# Tuning a nanobody against a DUF1878 protein, one variant at a time

The target is a DUF1878 domain-containing protein from Bacillus. The binder is a nanobody, a single antibody domain that meets its target mainly through three loops, CDR1, CDR2 and CDR3. Every structure and every binding outcome below is computed by a model, not measured at the bench.

Target sequence: MENMELEDRLALIEFRQQLLFENTEFSRFLFETKVTKEQLDRIFDLMDALSEEIREEKLITHSSYEQQIYEIVPAKRGNYHFAESISRILHEGRRWPEVFEHVYGSMEKFKSYLNKK

Starting nanobody: EVQLLESGGGLVQPGGSLRLSCAASGRTLSNVYVAWFRQAPGKERELVSEISHGGITSYADSVKGRFTISRDNSKNTLYLQMNSLKPEDTAVYYCNAAIYEFITYTDYWGQGTLVTVSS

Structure prediction before any mutation:
Amino acid sequence: MENMELEDRLALIEFRQQLLFENTEFSRFLFETKVTKEQLDRIFDLMDALSEEIREEKLITHSSYEQQIYEIVPAKRGNYHFAESISRILHEGRRWPEVFEHVYGSMEKFKSYLNKK
Amino acid sequence: EVQLLESGGGLVQPGGSLRLSCAASGRTLSNVYVAWFRQAPGKERELVSEISHGGITSYADSVKGRFTISRDNSKNTLYLQMNSLKPEDTAVYYCNAAIYEFITYTDYWGQGTLVTVSS
Repeated sequence: MENMELEDRLALIEFRQQLLFENTEFSRFLFETKVTKEQLDRIFDLMDALSEEIREEKLITHSSYEQQIYEIVPAKRGNYHFAESISRILHEGRRWPEVFEHVYGSMEKFKSYLNKK
Repeated sequence: EVQLLESGGGLVQPGGSLRLSCAASGRTLSNVYVAWFRQAPGKERELVSEISHGGITSYADSVKGRFTISRDNSKNTLYLQMNSLKPEDTAVYYCNAAIYEFITYTDYWGQGTLVTVSS
């Protein structure tokens, strides 16, 4: 029992050390918001699923996207800035850029950002 | 080690067409973000077109409708078909691949191929 708890704590510390070492906008965001490795794996799975839906020309609203993020990271429920930031920062890193563009790309407040791409 | 080699550049008249190729070695480009960038003299490098990890294509507004990006996974080669070329398209064109292993990022660039559109 305590060995499993210790190994979970060590895995968490190693993940957070990796985030500090990478020192990118995304890794700093994950560190600061305390996203766990398991939550991040689920976020990545969600990004792949959304990319597939976009390829299939399905509509994804920002509220639908945000709700799915909140299911993964319940501590951030209602924090739409958290959900926006995930897709925006991934877009900056050229990782699933279609998600931010599809979900937020028609919003006036983001048009200036997208034009700088 | 991943290597990207562009070819197909050259001199072409306005309204003409060219097809750029980017042959990759060292790793397959299937399910990898790939893109074409260009840099005109005295300007910053700009994104021309991309294929996301998820297979979604997108284009800069200045080339939309004229350029087509594609990937042939069996040849491990990225293409850019350029039609209705304009003098403003004159630039060195670079192939790019961005590879993620979880949160670790590696960026690969070719040496570039020159496209000159001139009457």

Residues are numbered sequentially along each chain, not by an antibody scheme.

The site on the target combines helices with a short loop. The helices supply nonpolar residues such as L19, L40, F44 and I54, and acidic ones such as E22, D48, E98 and E101. The loop supplies two neighboring arginines, R94 and R95, followed by W96.

In the starting model, the binder surrounds target R94. Y33 of CDR1 and the framework residue F37 lie against it, N96 and Y105 of CDR3 hydrogen-bond to it, and D107 forms a salt bridge with it. In CDR2, S52 and I56 meet the stretch around P97 and E98, H53 hydrogen-bonds to D48, and E50 sits near E101, a like charge. At the tip of CDR3, F102 and I103 reach the nonpolar patch on the helices, and T104 hydrogen-bonds to E22.

Each variant is built on the best design so far, called the parent. A variant that ranks better becomes the new parent; otherwise the parent stays. Try to guess each outcome before reading on.

## 1. S52N

S52 sits in CDR2, where it touches target P97 and hydrogen-bonds to E98. The swap to asparagine keeps a polar side chain but makes it larger.

The variant is predicted to bind far more weakly, so the starting design remains the parent. The model gives no reliable placement for N52, leaving no new contacts to read. A likely reason is size: asparagine can still hydrogen-bond, but it is bulkier than serine.

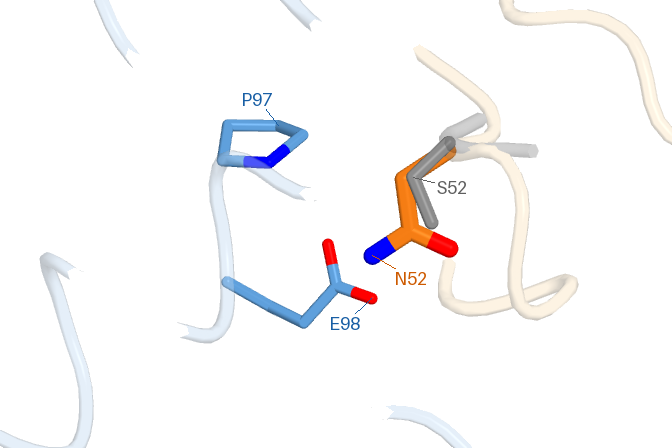
S52N in close-up, with the old side chain in gray, the new one in orange and target residues P97 and E98 in blue. Only one of the repeated predictions is pictured each time, with dashes for its possible hydrogen bonds; the discussion ignores those that don't recur across predictions.

## 2. Y100F and F102G

Both swaps fall in CDR3. Y100 lies against target R95 and its side chain hydrogen-bonds to the backbone of G93; phenylalanine keeps the ring but drops the hydroxyl. F102 rests on F15, K37, L40 and F44, while its backbone hydrogen-bonds to R95; glycine removes the side chain altogether.

The pair is predicted to be beneficial, and this variant becomes the parent. F100 now lies against both R94 and R95, and G102 keeps the backbone hydrogen bond to R95. The nonpolar contacts of F102 are gone, as is T104's packing on E22. The retained aromatic ring probably suits the arginines, but the swaps came together, so neither can be credited alone.

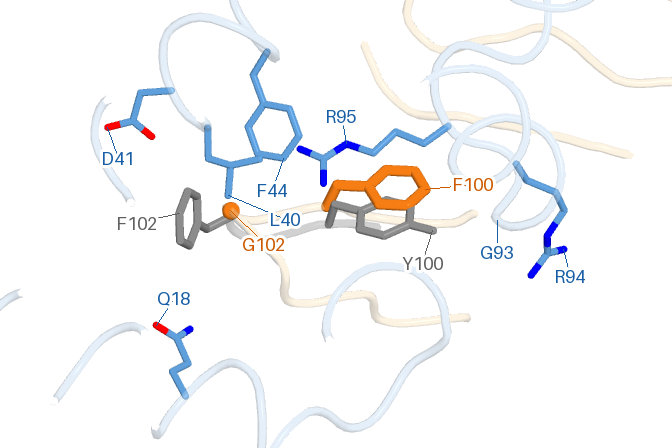
Y100F and F102G in close-up, with target residues including F44, G93, R94 and R95.

## 3. S52R and G102T

S52 still touches P97 and hydrogen-bonds to E98, and the swap brings in a long, positively charged side chain. At G102, whose backbone hydrogen-bonds to R95, threonine restores a modest side chain.

This double variant is a far poorer predicted binder, and the parent stays. Neither new residue is placed reliably. Arginine's charge could in principle suit E98, so its bulk is the likelier problem at position 52, though this variant cannot separate the two swaps.

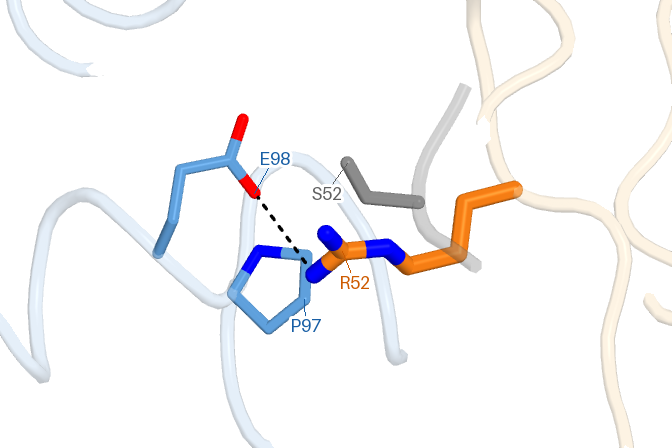
The S52R swap in close-up, with target residues P97 and E98.

## 4. Y33L and G102M

Y33, in CDR1, lies against target R94; leucine is nonpolar but has no aromatic ring. G102 becomes methionine, a long, flexible, nonpolar side chain.

By the model, this variant is far less likely to bind, and the parent is unchanged. Again there is no dependable placement for either residue. Losing the aromatic ring beside R94 may hurt, but the methionine could be equally responsible.

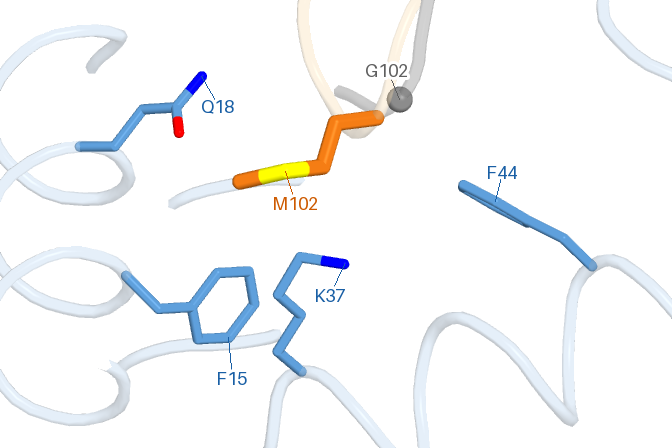
The G102M swap in close-up, with target residues F15, Q18, K37 and F44.

## 5. V34T

V34 is in CDR1 and has no steady contact with the target. Threonine is close to valine in size but carries a hydroxyl.

The swap is predicted to be neutral, and the parent is kept. T34 makes no steady target contact either, which fits a change of similar size away from the interface.

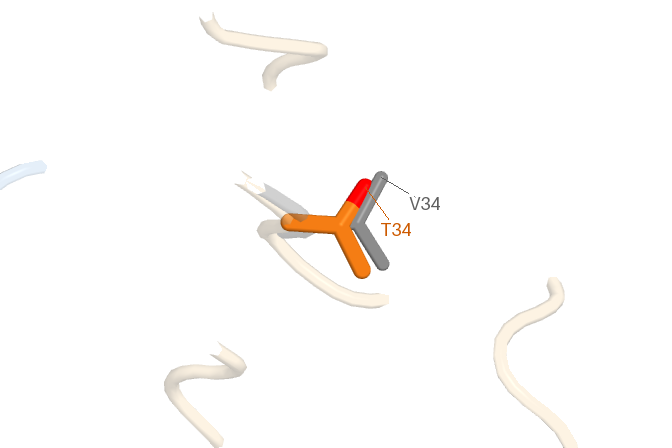
V34T in close-up, with no target residue near enough to be drawn.

## 6. F100H

F100 lies against target R94 and R95. Histidine is also aromatic, but smaller and more polar.

The variant ranks about level with the parent, which stays in place. H100 still rests on R95 but gives up R94. Keeping an aromatic ring may be enough to hold the prediction steady here.

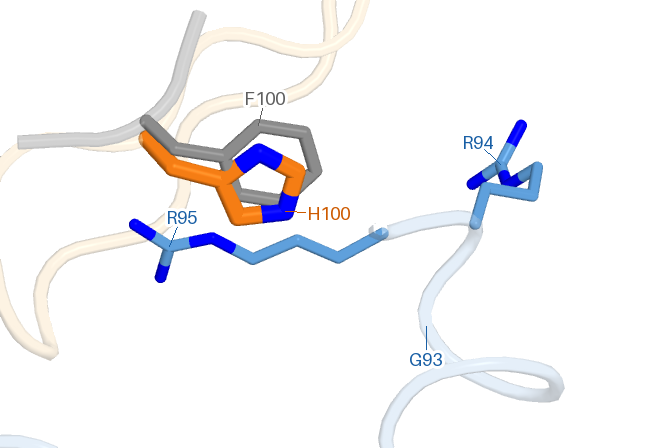
F100H in close-up, with target residues G93, R94 and R95.

## 7. S52Y and Y105K

S52 touches P97 and hydrogen-bonds to E98; tyrosine is far larger, though it also has a hydroxyl. Y105, in CDR3, hydrogen-bonds to R94, and lysine replaces its ring with a positive charge.

Together the swaps are predicted to be deleterious, and the parent holds. Y52 does gain contact with R94 while keeping P97, but the hydrogen bond to E98 disappears. K105 touches nothing steadily. Elsewhere, N96 loses its hydrogen bond to R94, I56 loses I54, and E50 moves away from E101. A lysine facing an arginine-rich site is probably unhelpful, but the larger residue at 52 is an equally open explanation.

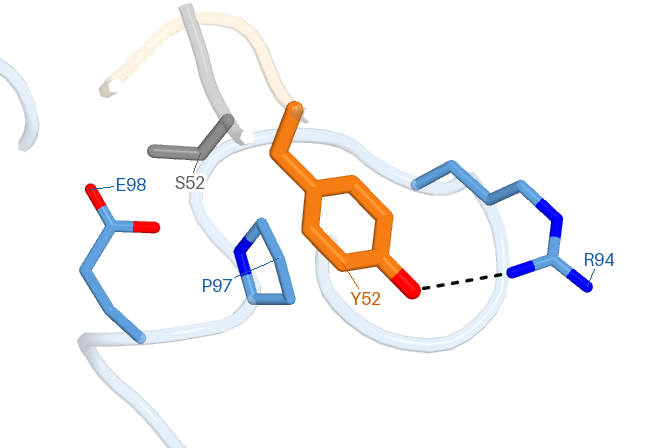
The S52Y swap in close-up, with target residues R94, P97 and E98.

## 8. S52R

This is the arginine swap from variant 3 without its partner at G102. S52 again starts from its contact with P97 and its hydrogen bond to E98.

The variant is predicted to bind far more weakly, and the parent stands. R52 has no reliable placement. The arginine alone is therefore enough to spoil the prediction, most likely because it is too large, whatever G102T does.

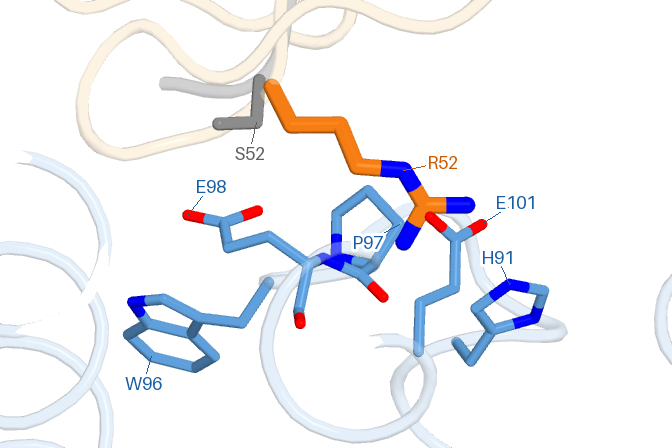
S52R laid onto the earlier design's pose, with target residues including W96, P97, E98 and E101.

## 9. T28S

T28 is in CDR1 and has no steady target contact. Serine keeps the hydroxyl and loses one methyl group.

The model sees no real difference, so the parent remains. S28 is equally remote from the target, and so small a change there would be expected to matter little.

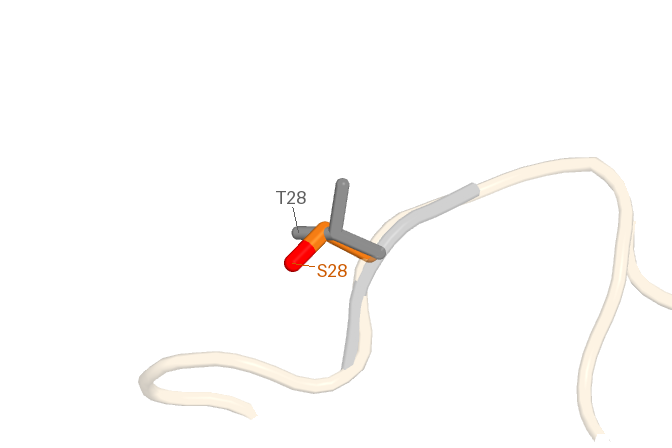
T28S in close-up, with no target residue near enough to be drawn.

## 10. Y105D

Y105 hydrogen-bonds to target R94. Aspartate is smaller and negatively charged, which on paper suits an arginine.

The swap is predicted to be neutral, and the parent is retained. D105 makes no steady contact, so the attractive charge is not visibly used. The tyrosine's hydrogen bond seems dispensable, perhaps because N96 and D107 also engage R94.

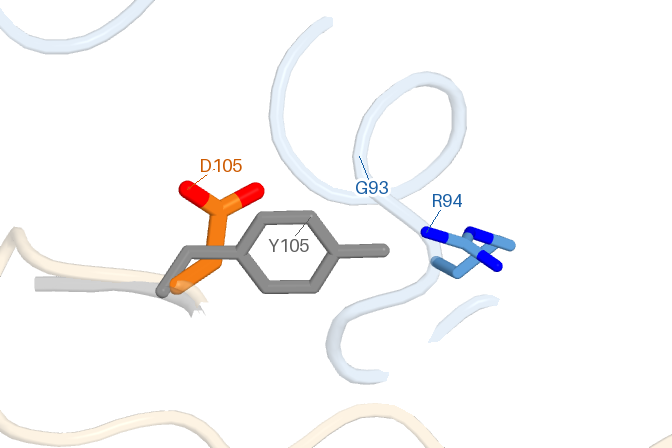
Y105D in close-up, with target residues G93 and R94.

## 11. I56V and A98I

I56, in CDR2, rests on target I54, R55 and E98; valine is slightly smaller but similar in character. A98, in CDR3, has no steady target contact, and isoleucine gives it a much larger nonpolar side chain.

The pair ranks better and becomes the new parent. V56 keeps all three of its predecessor's contacts, and I98 now lies against R94. T104 regains its packing on E22, E50 is no longer close to E101, and Y105 loses its hydrogen bond to R94. The extra nonpolar surface at 98 is a plausible source of the gain, but the two swaps are not separated.

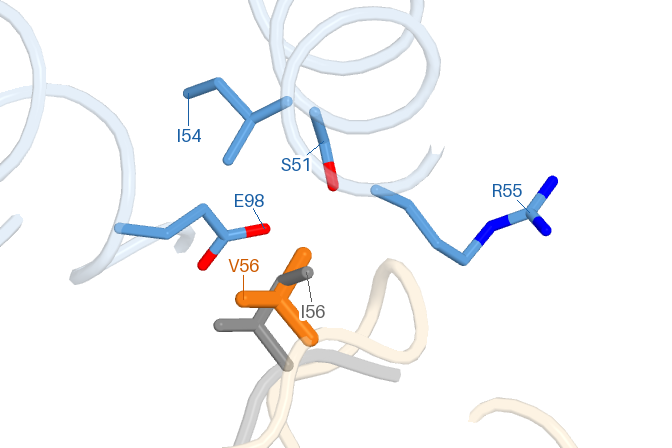
The I56V swap in close-up, with target residues S51, I54, R55 and E98.

## 12. G102F and I103L

G102 offers its backbone hydrogen bond to R95, and phenylalanine brings back the starting design's residue. I103 packs on target Q18, L19 and E22; leucine has the same size but a different branching.

This variant is a far poorer predicted binder, and the parent stays. Neither residue is placed reliably. The starting design carried F102 in a modelled interface, so the ring is not impossible in itself; the contacts do not show which swap does the damage.

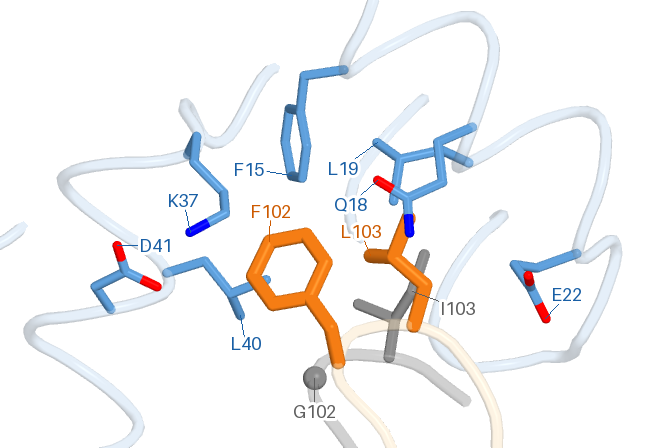
G102F and I103L laid onto the earlier design's pose, with target residues including F15, L19, E22 and L40.

## 13. S52Y

Tyrosine returns at position 52, this time without a change at 105. S52 still touches P97 and hydrogen-bonds to E98.

The variant ranks far worse, leaving the parent in place. Y52 has no trustworthy placement. Asparagine, arginine and tyrosine differ in charge and shape, but all are larger than serine, which again points to size.

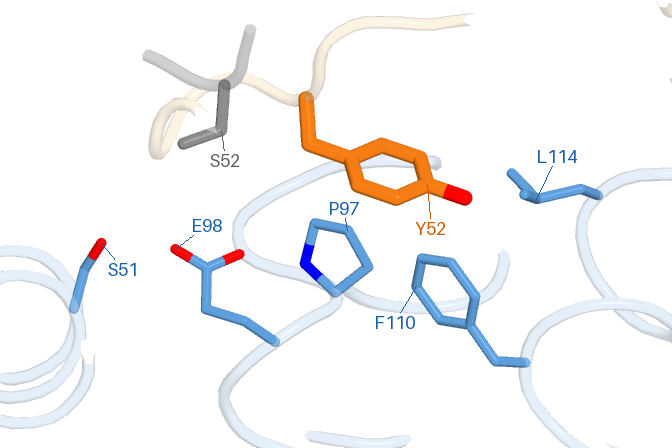
S52Y in close-up, with target residues including S51, P97 and E98.

## 14. Y33P

Y33 lies against target R94. Proline is smaller, rigid and not aromatic.

The swap is predicted to weaken binding, and the parent remains. P33 only grazes R94. Two contacts appear elsewhere, a salt bridge from E50 to R94 and a hydrogen bond from H53 to D48, yet they do not make up the difference. Loss of the broad aromatic contact with R94 is the likely cause.

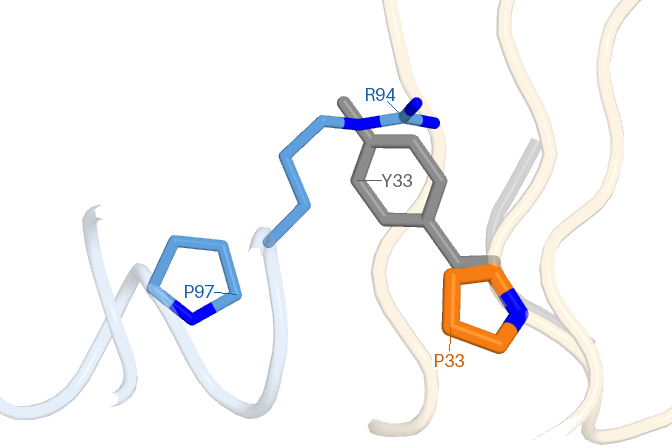
Y33P in close-up, with target residues R94 and P97.

## 15. V34T

This swap was neutral on an earlier parent. It is now tried with V56 and I98 in place, and V34 still has no steady target contact.

This time the variant is more likely to bind, by the model, and it becomes the parent. T34 touches nothing on the target. The only listed change is that E50 again sits near the like-charged E101, which would not be expected to help. The contacts do not explain the gain.

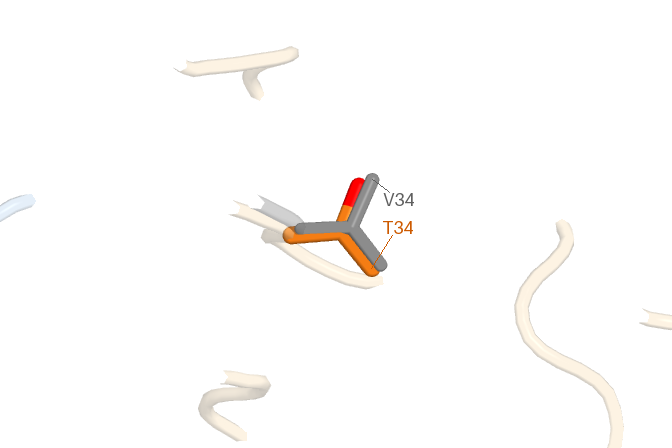
V34T in close-up, with no target residue near enough to be drawn.

## 16. Y105S

In the current parent, Y105 makes only a marginal contact with target T24. Serine cuts the side chain down to a small hydroxyl group.

The variant is predicted to bind more tightly and becomes the parent. S105 has no steady target contact, so the gain does not come from a new one. The contacts show only that the large ring was doing little here.

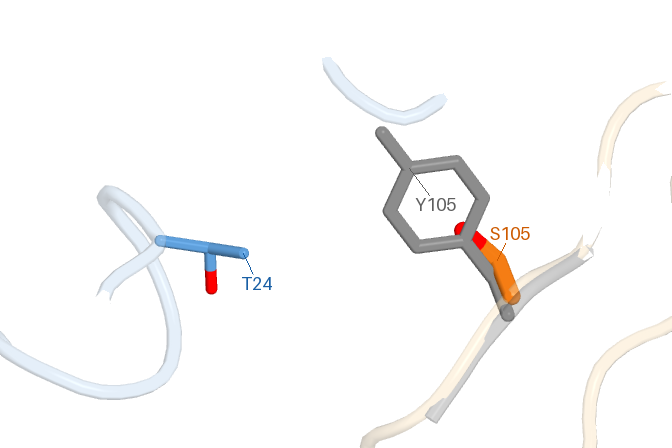
Y105S in close-up, with target residue T24.

## 17. S52A and I103Q

S52 touches P97 and hydrogen-bonds to E98; alanine is small but cannot make that hydrogen bond through its side chain. I103 packs on Q18, L19 and E22, and glutamine is polar where isoleucine is nonpolar.

The pair is predicted to be deleterious, and the parent is kept. A52 still touches P97 but loses E98. Q103 hydrogen-bonds to E22, gains backbone hydrogen bonds to E22 and T24, and packs on F26, but gives up Q18 and L19. F100 also loses R94, and T104 its hydrogen bond to E22. Lost nonpolar packing and the lost serine hydrogen bond are both reasonable suspects.

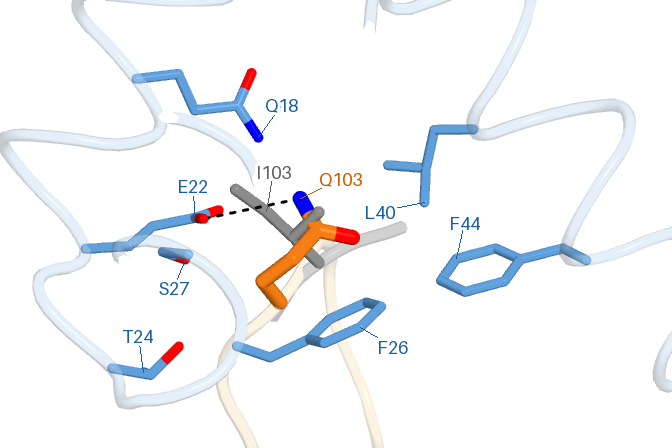
The I103Q swap in close-up, with target residues including Q18, E22, T24 and F26.

## The best design

The overall best is variant 16, which differs from the start by V34T, I56V, A98I, Y100F, F102G and Y105S. It is predicted to bind far more tightly than the starting nanobody.

Final nanobody: EVQLLESGGGLVQPGGSLRLSCAASGRTLSNVYTAWFRQAPGKERELVSEISHGGVTSYADSVKGRFTISRDNSKNTLYLQMNSLKPEDTAVYYCNAIIFEGITSTDYWGQGTLVTVSS

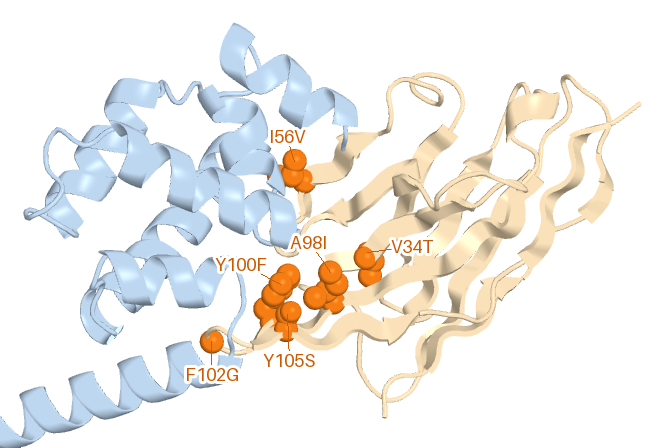
The whole final complex, with the target in pale blue, the binder in pale orange and the side chains that differ from the start as orange spheres.

## What this target wants from a binder

The predictions favor a binder that wraps target R94 in aromatic and nonpolar side chains while also meeting its charge. In the final model, Y33, F37, I98 and F100 lie against R94, N96 hydrogen-bonds to it and D107 forms a salt bridge. Position 33 appears to need its aromatic ring: proline alone ranks worse, and leucine fails in company with another swap. Position 100 accepts phenylalanine or histidine. F37, N96 and D107 were never varied, so their importance is inferred from contacts alone.

Position 52, facing P97 and E98, calls for a small side chain, preferably serine. Asparagine, arginine and tyrosine each rank far worse on their own. Alanine was tried only alongside I103Q, so the value of the hydroxyl is likely but unproven. Nearby, valine at 56 keeps the nonpolar contact with I54 and R55.

At the tip of CDR3, a nonpolar residue at 103 looks best for Q18, L19 and E22, though both replacements there came with other swaps. Glycine at 102 is the safest choice, since threonine, methionine and phenylalanine all appear in variants that rank far worse, but none was tested alone. Position 105 does not need a large side chain: aspartate is neutral and serine better, while lysine is suspect only in combination.

The main things to avoid are bulk at 52 and the loss of the aromatic ring at 33. V34T adds a caution: the same swap can be neutral on one parent and helpful on another, with no contact to explain why.